Designing a minibinder against a Roadblock/LAMTOR2 domain protein

The target was a Roadblock/LAMTOR2 domain-containing protein from Thermoplasmata.

Target sequence: MGLCSFFNLEKFIIAFYDIKIPIGEKMQEKHYKRILSDLESSADVENSFIVSRDGLLIYPEKSGDFNAEAFAAMGATLLGAAEAAVDEMSGGLPTMVVVRTRKFNIIATGAGPKAMLAVVTSSHDIDAVYRAMEKAAKEIDSII

Starting binder sequence: SEEEKEIIKIIIILIIKIIKTKKKRAEVIKNSPPGSRKAKKIVTALRLGIGFLQYLLAKAKALL

Here is the predicted structure of the unmutated complex.
């Protein structure tokens, strides 16, 4: 009897913690979708993600084939570590972080003080993808 | 199941750690002069810790 109620509360606490977007963020979701759709149309991008500086996935809410939440958390951590490293060399802020693999590239960049933008791309033209990302990041910053 | 119960316990522990780390970050900001280099470095370290805890939380949730 008490065990059943206790487990329901635990599940509720976990679900409540996952809730971070109020009703106004639902309106923002439509804008995020447009911004990322425009980004993906203007550049050769396989996936794009809006992530809080604390590593919470803001948009898209779901990705089918991989753990987007885990990717977002590590993407924010990568950008934060790069910012700290650049700051230790008095280099200001990084423009982007690039992780090159044999199959794809990850590019991460800031989108204002609250968010960042990360993409997965097979494109060899990193600068072209970054220019599209820079436009999207400014739009994200303006509405978040 | 007993395995699911253990995973849920880990998830709760991770959430508590994230909350405590965010509170410590807020405390450092509140108790430090504006522009303090020492406070900035501590806040950066706490933010990176939050990011890693969020990663662990995401992986743990995937086990359910």
């Amino acid at each position: 009897m008490g065990l059943c109620s206790f487990f329901n509360l635990e599940k509720f606490i976990i679900a409540f913690y996952d809730i971070k977007i109020p009703i106004g963020e639902k309106m923002q979701e439509k804008h995020y979708k447009r911004i990322l759709s425009d980004l993906e149309s203007s550049a050769d991008v396989e996936n794009s993600f809006i992530v809080s500086r604390d590593g919470l996935l803001i948009y898209p809410e779901k990705s089918g084939d991989f753990n987007a939440e885990a990717f977002a958390a590590m993407g924010a951590t990568l950008l934060g570590a790069a910012e700290a490293a650049v700051d230790e060399m008095s280099g200001g802020l990084p423009t982007m972080v690039v992780v090159r693999t044999r199959k794809f590239n990850i590019i991460a960049t800031g989108a204002g003080p609250k968010a960042m933008l990360a993409v997965v791309t097979s494109s060899h033209d990193i600068d072209a993808v970054y220019r599209a990302m820079e436009k999207a990041a400014k739009e994200i910053d303006s509405i978040i | 199941s007993e395995e699911e119960k253990e995973i849920i316990k880990i998830i709760i522990i991770l959430i508590i750690k994230i909350i405590k780390t965010k509170k410590k970050r807020a405390e450092v900001i509140k108790n430090s002069p504006p522009g303090s280099r020492k406070a900035k470095k501590i806040v950066t370290a706490l933010r990176l810790g939050i990011g890693f805890l969020q990663y662990l939380l995401a992986k743990a949730k995937a086990l359910l």

All structures and binding outcomes here were predicted by computation, and none was measured.

The first mutant combined K41I and Y55L in the binder's second helix, and it scored below the starting design. K41 had formed a salt bridge with target E88, while Y55 had rested against target A70 and M74. Isoleucine carries no charge and leucine offers less surface than tyrosine, so either swap could have been costly. The mutant could not be placed reliably on the target, and the starting design remained the current lead.

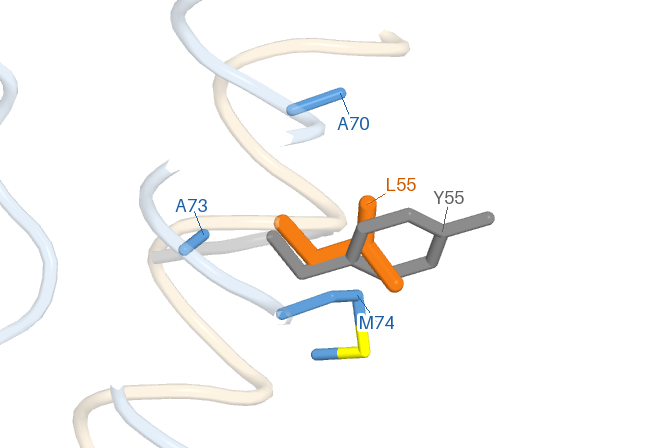
Y55L is shown near target A70, A73 and M74, with the old side chain gray, the new one orange and target residues blue. These views use one predicted model apiece and draw its polar contacts as dashes; some don't hold up in repeat predictions, and the text doesn't count them.

G51Q and Q54N, also in the second helix, were together predicted to boost binding. G51 had only grazed the target, whereas Q51 lay against target D54 and A76 and hydrogen-bonded to T77 and the backbone of R53. Binder N54 kept its predecessor's hydrogen bond to target Y17 and contact with target L56, and added a hydrogen bond to the backbone of target D54. Filling a gap with well-paired amide groups probably helped, and this mutant became the current lead.

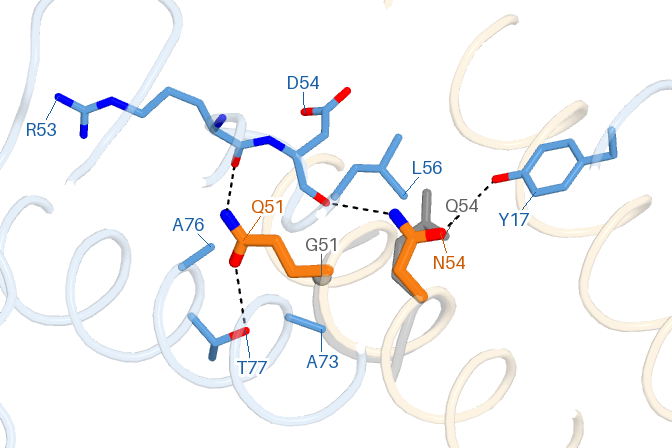
G51Q and Q54N are shown with target Y17, R53, D54, L56, A76 and T77.

A mutant carrying I8F and K22H in the first helix was predicted to bind far more weakly than the current lead. I8 had lightly touched target I14, and K22 had been at the fringe of target D54. Such marginal contacts did not explain so large a drop, and no dependable model of the new complex emerged.

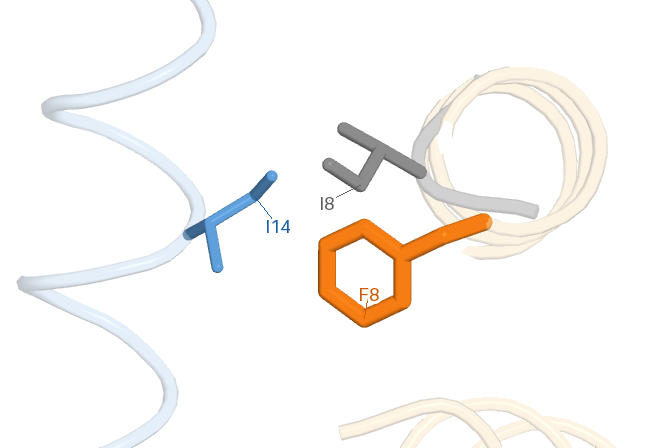
I8F is laid onto the earlier design's pose beside target I14.

Pairing Q51N with A58F was predicted to be severely damaging. A58 had sat against target E69 and A70, with a backbone hydrogen bond to N67. Phenylalanine needs much more room there, while asparagine at binder position 51 may have been too short to reach target R53 and T77. Both ideas remained conjecture because the mutant's placement was uncertain.

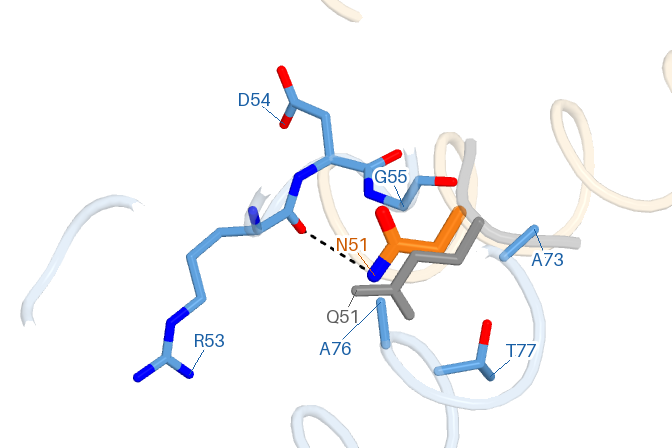
Q51N is shown among target R53, D54, A76 and T77.

A58F was then combined with I12E, and the mutant scored below the current lead. I12, in the first helix, had leaned on target E10 and I14, whereas E12 brought a negative charge close to that of E10. F58 reached target L56 and F66 as well as E69 and A70, but the backbone hydrogen bond to N67 disappeared. Binder K61 gained contact with target F66 and lost its salt bridge to E69. Repulsion and lost polar contacts may have outweighed the extra packing.

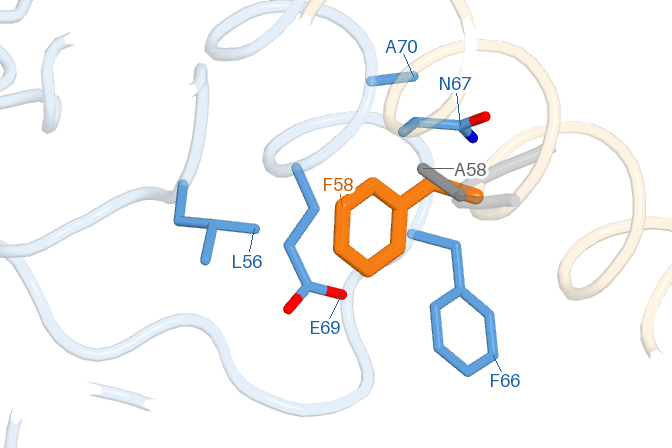
A58F is shown with target L56, F66, N67, E69 and A70.

The triple swap L48V, Q51R and K59I was predicted to diminish binding. The shorter V48 gave up leucine's contact with target G80. R51 retained the hydrogen bond to the target R53 backbone but not the one to T77. Binder position 59 shifted from target A70 to F66, which binder A62 also met, and binder A58 lost its contacts with target N67 and A70. The new contacts apparently did not repay these scattered losses.

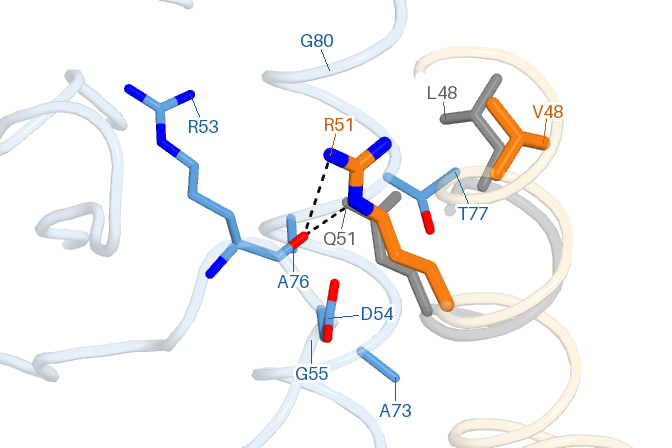
Q51R and L48V are shown with target R53, D54, A76, T77 and G80.

Together, I12K, K38E and A45S were predicted to be advantageous. K12 no longer touched target I14, but it stayed against E10 and formed a salt bridge with it. Binder positions 38 and 45 had no lasting contact with the target before or after. The new charge pair was therefore the most visible explanation, although it was not tested alone. All three swaps passed into the current lead.

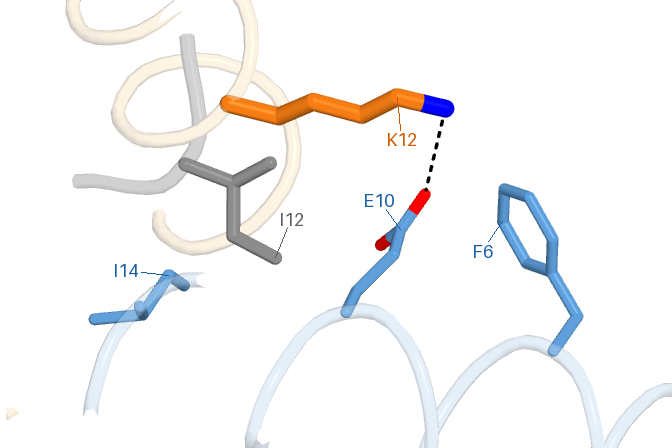
I12K is shown beside target F6, E10 and I14.

The next mutant introduced K12F, G49D and L56E into the binder and was predicted to bind more tightly. F12 gave up the salt bridge but lay against target E10 and I13, suggesting that a broad nonpolar ring could serve this target helix in place of a charge pair. Binder positions 49 and 56 did not steadily engage the target in either form, though their new charges could have acted indirectly. This mutant became the current lead.

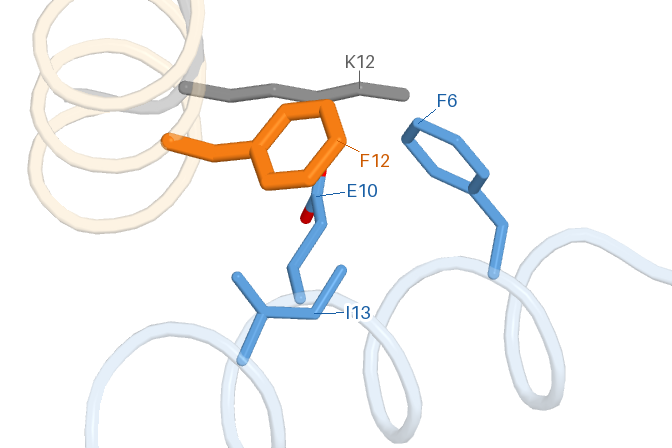
K12F is shown beside target F6, E10 and I13.

With F12I, K22L and K30E, the design scored far below the current lead. The swaps removed the ring that had met target E10 and I13, a lysine that had skimmed target Y17 and D54, and another lysine with no regular partner. No reliable binding arrangement was found. Because earlier leads had accommodated I12, its return alone seemed an insufficient explanation.

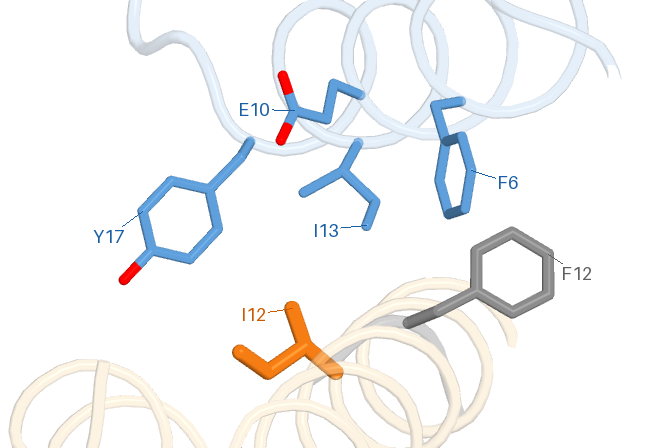
F12I is shown with target F6, E10, I13 and Y17.

Combining K9A, F12E and A58F was predicted to diminish binding. A9 lost only faint contacts with target L3 and E10. E12 traded the ring's packing for a salt bridge with target K11, so glutamate could find a partner here. F58 added contact with target L56 and a backbone hydrogen bond to N67. Elsewhere, however, binder K5, I8 and N54 lost their packing against target F7, K11 and L56, respectively, which suggested a poorer overall fit despite local gains.

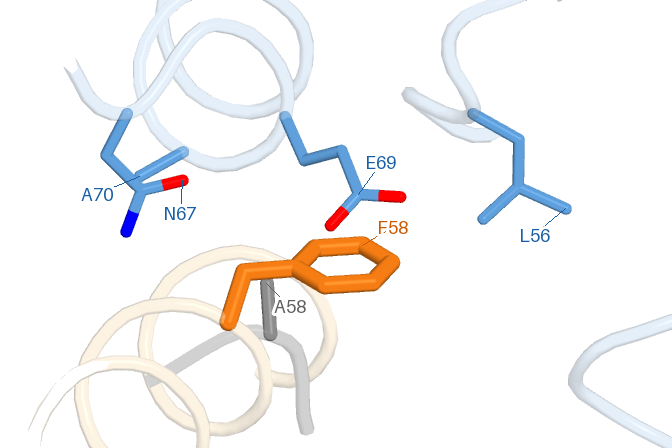
A58F is shown with target L56, N67, E69 and A70.

The second-helix swaps K40Y and R47W were predicted to be highly damaging. K40 had formed a salt bridge with target D87, and R47 had formed one with target D54 while lying along R53. Neutral aromatic side chains cannot replace those charge pairs, a plausible reason why this mutant had no well-defined position on the target.

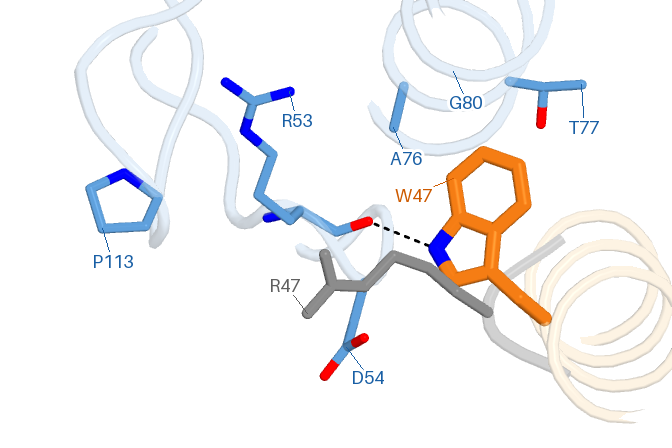
R47W is shown among target R53, D54, A76, T77, G80 and P113.

A mutant bearing K40R and Y55N was predicted to bind much more weakly. Arginine preserved the positive charge that had paired with target D87, whereas asparagine removed the ring that had covered target A70 and M74. Y55N was thus the likelier cause on chemical grounds, but the swaps were not separated and the modelled complex was too uncertain to interpret.

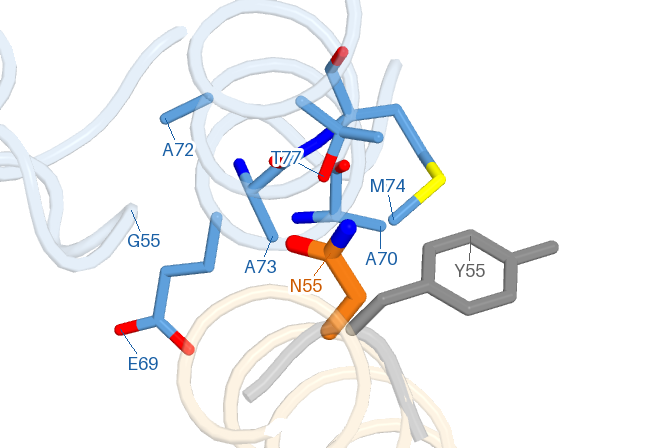
Y55N is laid onto the earlier design's pose near target A70, A73 and M74.

K9R together with Y55R scored far below the current lead. The first swap conserved the charge of a peripheral residue, while the second introduced a charge where tyrosine had met the nonpolar target residues A70 and M74. The new contacts could not be established, but the result was consistent with a preference for an aromatic ring at binder position 55.

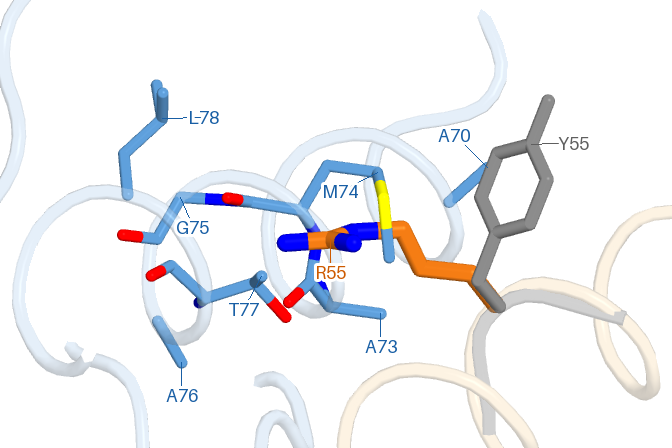
Y55R is laid onto the earlier design's pose near target A70, A73, M74 and T77.

The pair K5T and F52I was predicted to boost binding. K5 had rested on target F7, which T5 only brushed, and binder position 52 touched target M74 just lightly with either side chain. The contacts offered no clear reason for the gain. Both swaps were carried into the current lead.

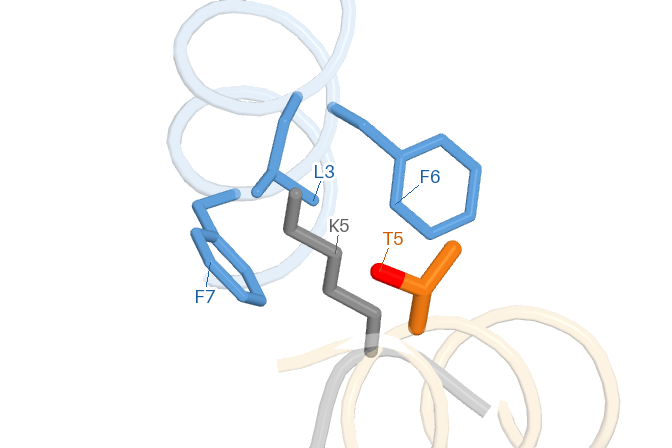
K5T is shown beside target L3, F6 and F7.

Introducing K40M, L48F and Q51I was predicted to diminish binding sharply. M40 lost the salt bridge to target D87. I51 fitted against target D54, A73 and A76, but its side chain could not make glutamine's hydrogen bonds to R53 and T77. F48 reached target G80, and binder Y55 gained contact with target A73. Added nonpolar contact seemed a poor exchange for specific polar interactions.

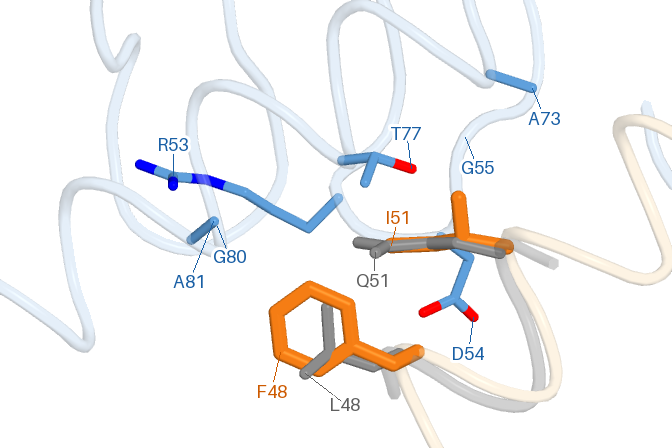
Q51I and L48F are shown with target R53, D54, A73, T77 and G80.

A mutant with R25N and A58H was predicted to bind far more weakly than the current lead. R25 had tied the first helix to target D54 through a salt bridge, which neutral asparagine cannot form. Histidine added bulk where A58 had nestled against target N67, E69 and A70. Either change could have mattered, and there was no trustworthy model of the complex to distinguish them.

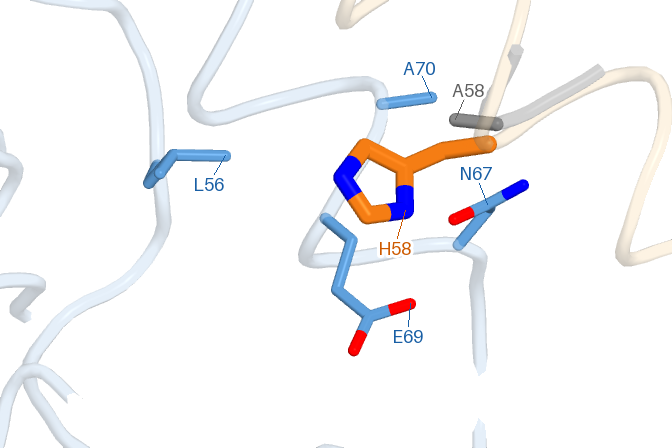
A58H is shown with target L56, N67, E69 and A70.

The best design overall was the lead established by K5T and F52I. It also carried G51Q, Q54N, K38E, A45S, G49D, L56E and, by way of lysine, I12F. It scored far above the starting design, and its interface was predicted with confidence.

Final binder sequence: SEEETEIIKIIFILIIKIIKTKKKRAEVIKNSPPGSREAKKIVTSLRLDIQILNYELAKAKALL

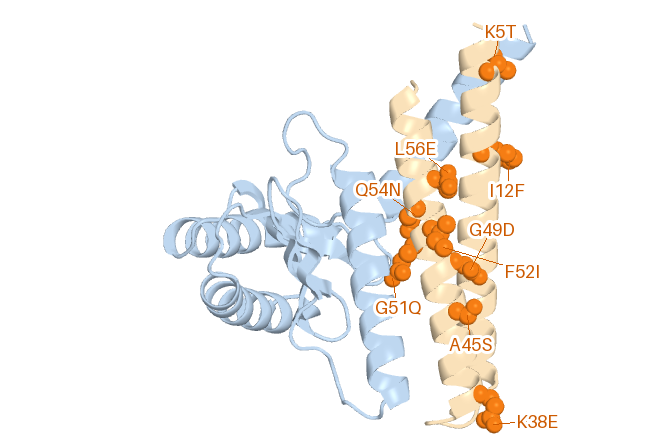
The final complex is shown with the target pale blue, the binder pale orange and side chains that differ from the start as orange spheres.

For this target, the predictions favored a nonpolar face on the binder's first helix, with I8, I11, F12, I15 and I18 covering target F7, E10, I13, I14 and Y17. On the second helix they favored hydrogen-bonding amides, with Q51 reaching target R53 and T77 and N54 meeting the backbone of target D54. Nearby, the best design kept the aromatic Y55 over target A70 and M74, L57 on target Y17, and the small A58 against target E69 and A70. Positive side chains answered the target's acids: binder R25 and R47 paired with D54, binder K40 with D87, and binder K61 with D18 and E69.

The predictions disfavored mutants that removed the charge at binder position 25, 40 or 47, replaced Q51 or Y55, enlarged A58, put glutamate at position 12, or altered the lightly engaged K22. Every mutant carried more than one swap, so these preferences were inferred from combinations and remained unproven for any single residue.